# Design review: an antibody Fv against FliW

The target was the bacterial flagellar assembly factor FliW: MKIATKYHGDIEIHEKDIVRFEQGIPGFLEEKQFVLLPLEDTPFIILQSVNTPALGFVLIEPFSYFPTYEIDLDDNTLEQLQITGEQDVALYVILTVADPFDDTTANLQAPIVINVHKRLGKQVILTNTNYKTKHRLFPEKVAK

The starting Fv paired heavy-chain (HC) and light-chain (LC) variable domains: VH: QITLKESGPTLVKPTQTLTLTCTVSGFDLTKSGVHWIRQPPGKALEWLGVIITPRLIFYNAAFMSRLTITKDNSKNQVVLTMNNMDPVDTATYYCARFIYDKYAFAYWGQGTLVTVSS VL: DIQMTQSPSSLSASVGDRVTITCKASQDISTMLAWYQQKPGKAPKLLIYDASTRLTGVPDRFSGSGYGTDFTFTISSLQPEDIATYFCQQHFLMLITFGQGTKLEIK

Backbone model:
Amino acid sequence: MKIATKYHGDIEIHEKDIVRFEQGIPGFLEEKQFVLLPLEDTPFIILQSVNTPALGFVLIEPFSYFPTYEIDLDDNTLEQLQITGEQDVALYVILTVADPFDDTTANLQAPIVINVHKRLGKQVILTNTNYKTKHRLFPEKVAK
Amino acid sequence: QITLKESGPTLVKPTQTLTLTCTVSGFDLTKSGVHWIRQPPGKALEWLGVIITPRLIFYNAAFMSRLTITKDNSKNQVVLTMNNMDPVDTATYYCARFIYDKYAFAYWGQGTLVTVSS
Amino acid sequence: DIQMTQSPSSLSASVGDRVTITCKASQDISTMLAWYQQKPGKAPKLLIYDASTRLTGVPDRFSGSGYGTDFTFTISSLQPEDIATYFCQQHFLMLITFGQGTKLEIK
């Protein structure tokens, strides 16, 4: 099938590549079909809405940049995503890309969790952590 | 084989606008970013910015008020525009391709020296 | 932004010597660091990426090490053709910073 995208122009995708977000994403509850589109030669992966070309979230894999990042998925999330083991799970965080890029933040409190085999996804809101929705990737410029 | 080549004026007067073109071959410009990097004589390299897609462009904060980077995929070209040139902007200007899984610039143009002088 | 502090700024050594150059990052960049060789009038040439991996075709005498903030580049036995400026480059997402360089000369 052919879709228009925010960053990749018009592309062709297979239905098997679609990740279903049965509950949507907070703020976008009617958006239930997404595809993961890498940006070549960058760390970015775009979570692109199949139905809304202007809607694409910029993702990174958080462990490369936050080595101590860890989450516990509750039983409800494991059930909703049909996760049976670690091999099922891909974990991403959404960036709020700033201008200048130095001010960019990552949402560590609400990761995107995907079962890569079942092609099911959810934005999981963590409630028992100190993680923030606007965690800076780079220190603020502060004179010492 | 992947190539990048810079072209444009070698002499610019103070306050004028510099326009440089990077012509690429051997990779799909619609899928890859091109970076601009400069080197003042005898000084360190300075990263200026990157265009990944027409809608995803990142600039070095120190230069962003004067920089515009665009790309024309049909011509395999990336264009750097830098306003209000000053003698301190005299440098060799490079375009380069970053390879993400190496975290490095594996492919560089030959560079073009731009002199800013009255 | 991420600052890269490279030392020494210049170095004079004899053929056969072991040469060591260091870069220090102002924050943890994991292994996201590369080393380049630049000869006068030429574009930089990538030697080492991902802190320690030699690019195919780079001689074994060149090596890199480090993790986090402290990185080292070594030439195990200096050759006459190794006269150049050497510098590091970090990449943390889309922010790119270069070390100021180390000019290497033969005594």
């Amino acid at each position: 099938m052919k879709i228009a995208t925010k960053y990749h122009g018009d592309i062709e995708i297979h239905e098997k590549d679609i990740v279903r977000f049965e509950q949507g994403i907070p703020g976008f509850l009617e958006e239930k079909q997404f595809v993961l589109l890498p940006l070549e030669d960058t760390p970015f992966i775009i979570l692109q809405s199949v139905n809304t070309p202007a809607l694409g979230f910029v993702l990174i894999e958080p462990f490369s940049y936050f080595p101590t990042y860890e989450i516990d998925l509750d039983d409800n999330t494991l059930e909703q995503l049909q996760i049976t083991g670690e091999q099922d799970v891909a974990l991403y965080v959404i960036l709020t890309v700033a201008d200048p890029f130095d001010d960019t933040t990552a949402n560590l409190q609400a990761p995107i969790v995907i079962n890569v085999h079942k092609r099911l996804g959810k934005q999981v809101i963590l409630t028992n952590t100190n993680y923030k929705t606007k965690h800076r990737l780079f220190p603020e410029k502060v004179a010492k | 084989q992947i190539t990048l080549k810079e072209s444009g004026p070698t002499l610019v007067k103070p306050t004028q606008t510099l326009t440089l073109t990077c012509t690429v071959s051997g990779f799909d410009l619609t899928k890859s970013g091109v970076h601009w990097i400069r080197q003042p004589p005898g000084k360190a390299l300075e990263w200026l910015g990157v265009i990944i897609t027409p809608r995803l462009i990142f600039y070095n904060a120190a230069f962003m008020s004067r920089l515009t980077i665009t790309k024309d995929n049909s011509k395999n070209q990336v264009v750097l525009t830098m306003n209000n040139m000053d003698p301190v902007d005299t440098a060799t200007y490079y375009c380069a391709r970053f390879i993400y899984d190496k975290y490095a610039f594996a492919y560089w143009g030959q560079g073009t020296l731009v002199t800013v002088s009255s | 932004d991420i600052q890269m502090t490279q030392s020494p700024s210049s170095l004079s050594a004899s053929v056969g010597d072991r040469v060591t150059i260091t870069c220090k990052a102002s924050q943890d960049i994991s292994t996201m660091l590369a080393w380049y060789q630049q000869k006068p009038g030429k574009a930089p040439k990538l030697l080492i990426y991902d802190a320690s991996t030699r690019l195919t075709g780079v001689p074994d005498r060149f090596s890199g090490s480090g993790y986090g903030t402290d990185f080292t580049f070594t030439i195990s036995s200096l050759q006459p053709e190794d006269i150049a400026t050497y510098f590091c480059q970090q990449h943390f997402l889309m922010l790119i910073t270069f070390g100021q360089g180390t000019k290497l000369e033969i005594k």

The site lay mostly on FliW loops. In the starting model, the HC faced target Tyr7 and the acidic pair Glu40 and Asp41, while the LC covered helical Tyr65 and the target's Leu137 to Pro139 stretch. Both chains met FliW Phe44 and Phe101.

All structures and binding outcomes described here were predicted by computation, not measured. Numbering is sequential along each chain, and residues without an HC or LC label belong to FliW.

## HC CDR-H2 and CDR-H1 along the acidic loop

The first step, HC Ile52→Leu, had a negative predicted effect, and the starting design remained the current lead. The isoleucine had rested against Thr42. The variant could not be placed reliably on the target, so its contacts offered no explanation.

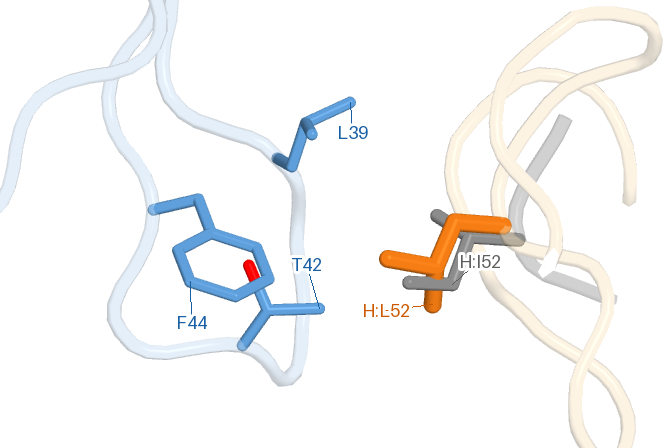
HC Ile52→Leu near target Leu39, Thr42 and Phe44, with the old side chain gray, the new one orange and target residues blue. These views use one predicted model apiece and draw its polar contacts as dashes; the text goes by what most predictions agree on, which may be fewer bonds.

For HC Gly33→Leu the predicted effect was positive, and the substitution was kept. Glycine had made no consistent contact, whereas leucine lay against Asp41, probably filling unused space beside the loop. Elsewhere, LC Gln27 gained a hydrogen bond to the Leu137 backbone, and HC Arg97 lost its salt bridge to Asp41.

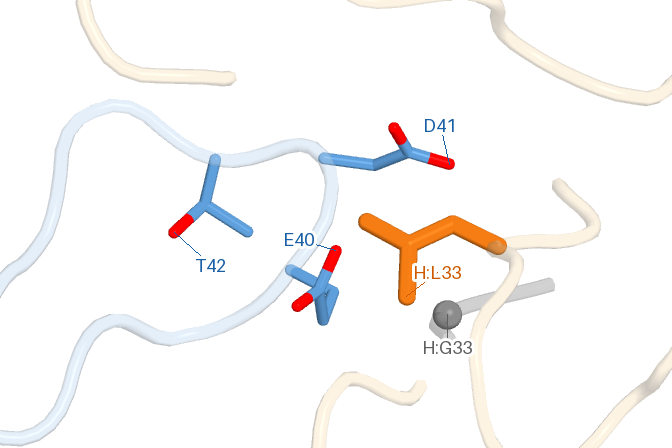
HC Gly33→Leu beside target Glu40, Asp41 and Thr42.

HC Ser32→Arg had a positive predicted effect and joined the current lead. Serine had only grazed Asp41, but arginine formed salt bridges with both Glu40 and Asp41. HC Lys31 also settled against Glu40, and HC Leu33 added a backbone hydrogen bond to Asp41. A long, cationic side chain plausibly suited this acidic loop, although reach may have mattered as much as charge.

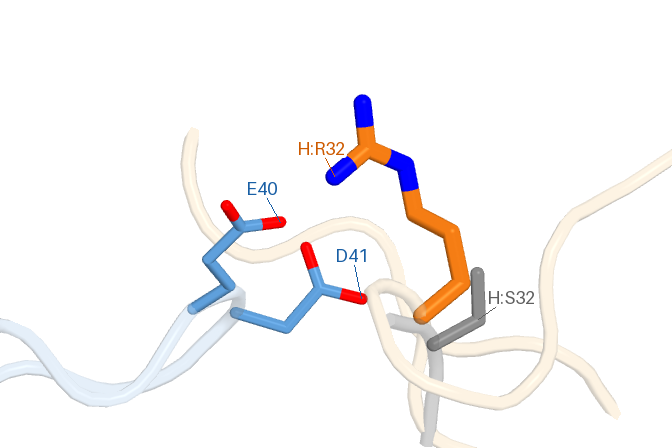
HC Ser32→Arg with target Glu40 and Asp41.

## LC CDR-L3 and the aromatic surface

With LC Leu95→Tyr, the predicted effect was negative, so leucine stayed. It had touched Phe101, Asp102 and Phe138, of which tyrosine kept only Phe138. The larger, more rigid side chain apparently could not sit against both target loops at once.

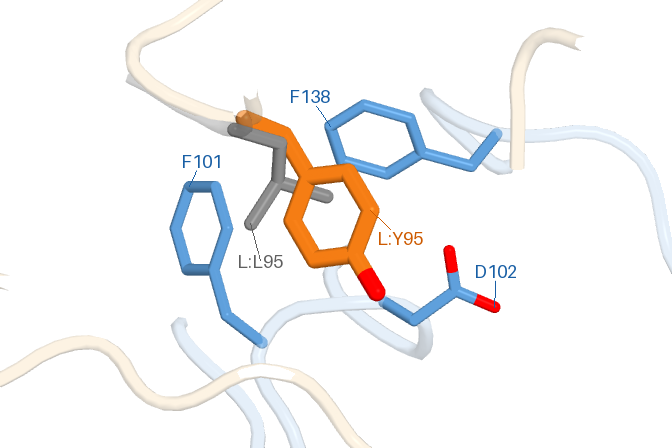
LC Leu95→Tyr among target Phe101, Asp102 and Phe138.

LC Leu93→Trp was strongly negative in prediction and was dropped. Leucine had nestled among Pro43, Ile60, Tyr65, Leu137 and Phe138. Tryptophan met Pro43, Ser64 and Tyr65, with a backbone hydrogen bond to the last, but gave up the other hydrophobic partners. LC Ile2 also left Phe138, LC Met32 left Tyr65, and LC Gln27 lost its bond to Leu137. The indole was probably too bulky for this hollow and displaced its neighbors.

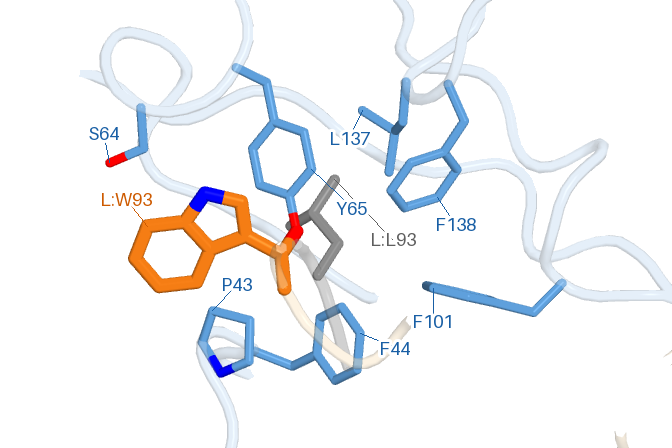
LC Leu93→Trp with target Pro43, Phe44, Ser64, Tyr65, Phe101, Leu137 and Phe138.

## The HC from Asp41 to Phe44

The predicted effect of HC Leu33→Val was negative, leaving the current lead unchanged. Valine preserved both the packing and the backbone hydrogen bond with Asp41, although neighboring HC Arg32 lost its salt bridge to that residue. A shorter side chain, branched close to the backbone, may have fitted the loop less well.

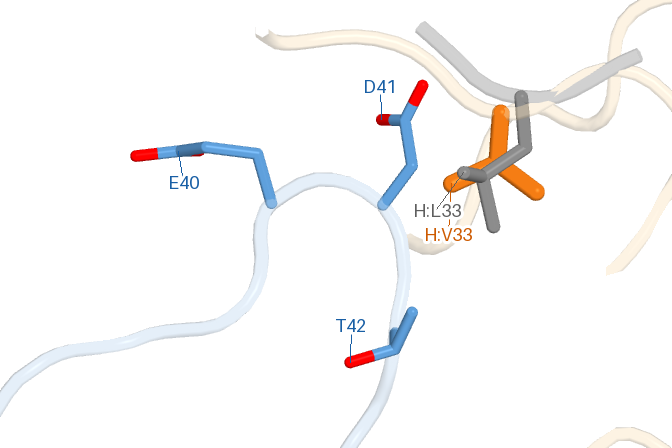
HC Leu33→Val beside target Glu40, Asp41 and Thr42.

HC Ile52→Asp produced a large negative predicted effect and was discarded. In the current lead, isoleucine lay against Leu39, Thr42 and Phe44. The variant yielded no dependable binding geometry, but placing a carboxylate on a largely nonpolar patch beside acidic residues would be expected to be costly.

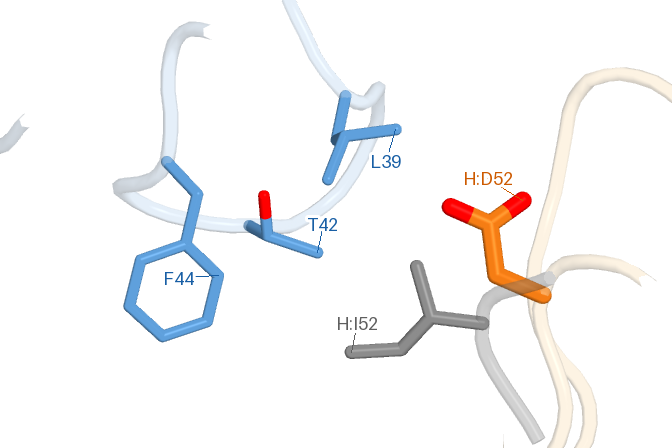
HC Ile52→Asp, with the variant laid onto the earlier design's pose, near target Leu39, Thr42 and Phe44.

HC Phe58→Ile came out positive in prediction and was carried forward. Phenylalanine had contacted Phe44 and Phe101. Isoleucine kept Phe101, while HC Leu56 took up contact with Phe44. A smaller aliphatic group may have let CDR-H2 settle more comfortably against these rings.

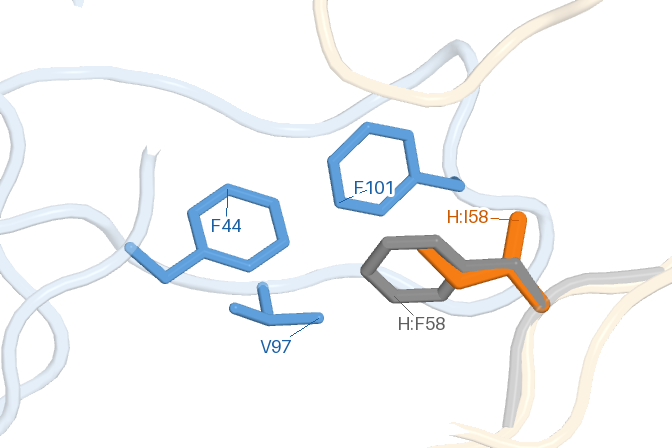
HC Phe58→Ile with target Phe44, Val97 and Phe101.

## HC CDR-H3 and CDR-H1 at the acidic pair

For HC Tyr100→Lys the predicted effect was positive, and this variant became the current lead. Tyrosine had covered Asp41, Thr42 and Pro43 and hydrogen-bonded to Tyr65, whereas lysine hardly reached Asp41. However, HC Tyr103 gained a hydrogen bond to the Thr42 backbone, and HC Asp101 made a backbone hydrogen bond to Asp41, at the price of bringing like charges together. HC Leu56 lost Phe44, and LC Leu93 lost Pro43. The benefit may have come from a rearranged CDR-H3 or from extra positive charge near the acidic loop.

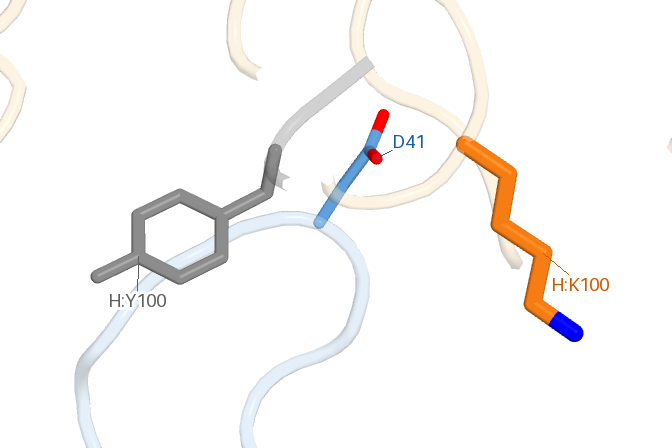
HC Tyr100→Lys near target Asp41, with the old binder laid onto the new pose.

HC Arg32→Tyr had a roughly neutral predicted effect, and arginine was retained. Its salt bridges to Glu40 and Asp41 gave way to a glancing contact with Asp41. Meanwhile, HC Lys100 moved against both acids and formed a salt bridge with Glu40, suggesting that one cation could compensate for the other.

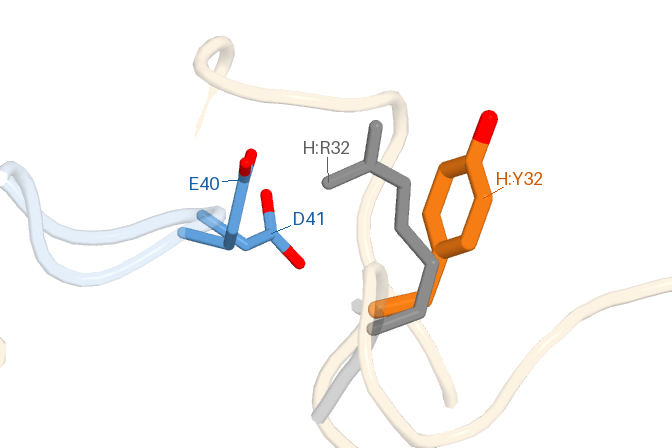
HC Arg32→Tyr with target Glu40 and Asp41.

## HC CDR-H2 between Tyr7 and Phe101

The predicted effect of HC Thr53→Ile was sharply negative, so threonine remained. Isoleucine kept the contact with Tyr7 and added Leu39, but HC Arg55 no longer rested on Lys6, HC Leu56 left Tyr7, and LC Phe92 left Leu137. Extra bulk or the missing hydroxyl may have shifted the loop, costing more than the new contact supplied.

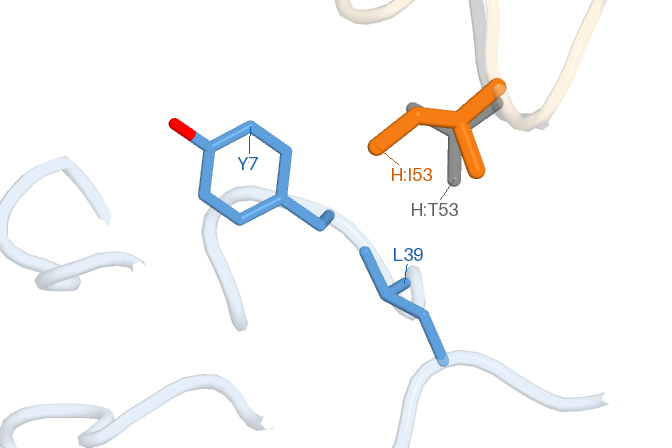
HC Thr53→Ile beside target Tyr7 and Leu39.

HC Leu56→Phe left the prediction essentially unchanged and was not adopted. Leucine had touched only Tyr7, while phenylalanine also reached Leu39, Phe44, Val97 and Phe101. The contacts did not explain why this broader footprint brought no benefit.

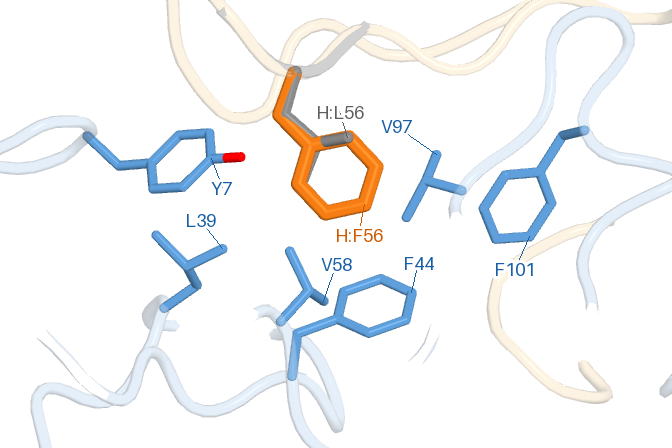
HC Leu56→Phe among target Tyr7, Leu39, Phe44, Val58, Val97 and Phe101.

With HC Ile58→Leu, the predicted effect was about neutral, and isoleucine stayed. By this step isoleucine touched Phe44 as well as Phe101. Leucine held only Phe101, and HC Arg32 lost its salt bridge to Asp41. Either aliphatic shape seemed adequate beside Phe101.

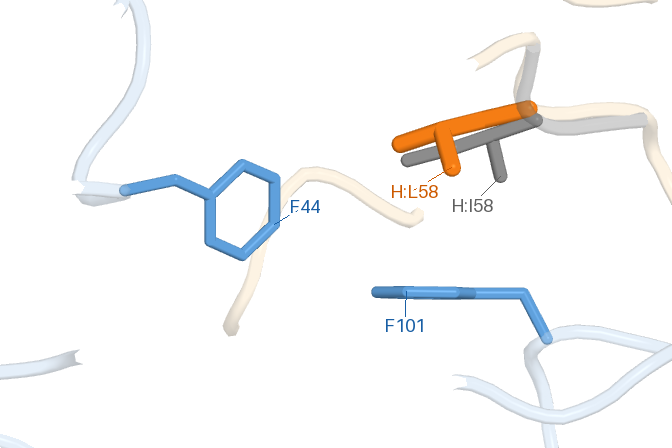
HC Ile58→Leu with target Phe44 and Phe101.

## HC contacts with the target backbone

HC Leu33→His made little predicted difference, and the current lead kept leucine. Packing and a backbone hydrogen bond at Asp41 were exchanged for a hydrogen bond to the Glu40 backbone. HC Lys31 gained contact with Glu40, HC Arg32 with Asp41, and HC Leu56 with Phe44. Histidine, which like leucine branches farther out than valine, appeared to offer a comparable way of meeting the loop.

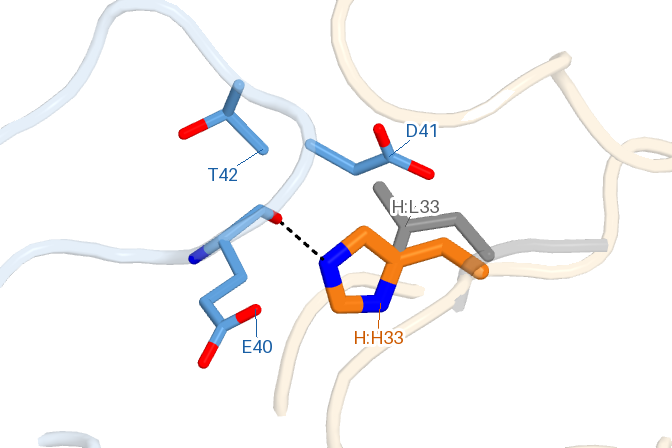
HC Leu33→His beside target Glu40, Asp41 and Thr42.

For HC Tyr103→Leu the predicted effect was negative, and the substitution was set aside. Tyrosine had lain across Asp41, Thr42 and Pro43 and hydrogen-bonded to the Thr42 backbone, while leucine found no stable partner. HC Asp101 also withdrew from Asp41, and LC Phe92 from Leu137. New contacts of HC Leu56 with Phe44, HC Lys100 with Asp41 and LC Leu93 with Pro43 did not compensate, suggesting that the phenol helped anchor CDR-H3.

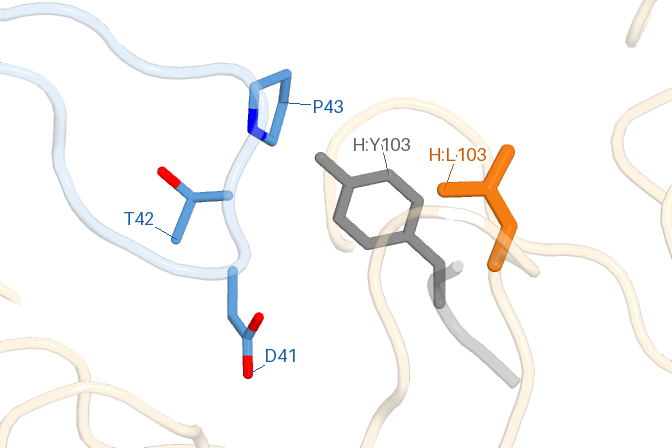
HC Tyr103→Leu with target Asp41, Thr42 and Pro43.

HC Arg55→Ala was close to neutral in prediction and was not taken forward. Arginine had touched Lys6 and Tyr7 and hydrogen-bonded to the Lys6 backbone. Alanine kept only Tyr7, and HC Arg32 lost its salt bridge to Asp41. The Lys6 contacts therefore seemed to contribute little on balance.

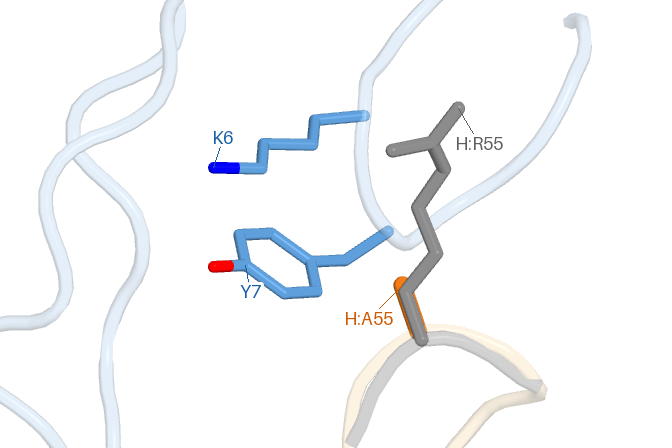
HC Arg55→Ala beside target Lys6 and Tyr7.

## The whole interface

The best design in the series carried HC Ser32→Arg/Gly33→Leu/Phe58→Ile/Tyr100→Lys with an unchanged LC. Relative to the start, the combined predicted effect was strongly positive, and the interface was modelled with confidence.

Its sequence was: VH: QITLKESGPTLVKPTQTLTLTCTVSGFDLTKRLVHWIRQPPGKALEWLGVIITPRLIIYNAAFMSRLTITKDNSKNQVVLTMNNMDPVDTATYYCARFIKDKYAFAYWGQGTLVTVSS VL: DIQMTQSPSSLSASVGDRVTITCKASQDISTMLAWYQQKPGKAPKLLIYDASTRLTGVPDRFSGSGYGTDFTFTISSLQPEDIATYFCQQHFLMLITFGQGTKLEIK

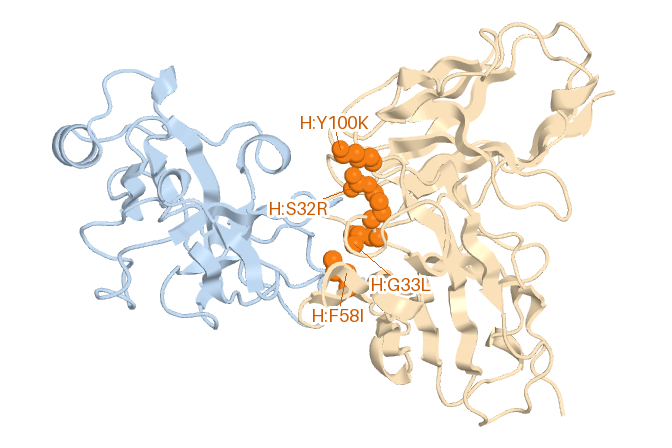
The final complex, with FliW pale blue, the Fv pale orange and the side chains that differ from the start as orange spheres.

At Glu40 and Asp41, the predictions favored nearby positive charge from HC Arg32 and HC Lys100, although no individual salt bridge appeared essential and tyrosine served at HC 32 once the lysine was present. HC 33 did best with leucine or histidine rather than glycine or valine. HC 103 favored a tyrosine able to cover the loop and bond to its backbone.

On the hydrophobic surface around Phe44, Tyr65, Phe101 and Phe138, the predictions favored medium-sized aliphatic side chains: isoleucine specifically at HC 52, isoleucine or leucine at HC 58, and leucine at LC 93 and LC 95. LC Phe92 and LC Met94 also lined this surface but were never varied. Beside Tyr7, threonine was preferred at HC 53, while HC 55 tolerated alanine and HC 56 phenylalanine.

The predictions argued most strongly against aspartate at HC 52, isoleucine at HC 53 and tryptophan at LC 93, and also against leucine at HC 52 or HC 103 and tyrosine at LC 95. Overall, they favored side chains that fitted the available space over those that merely touched more of FliW.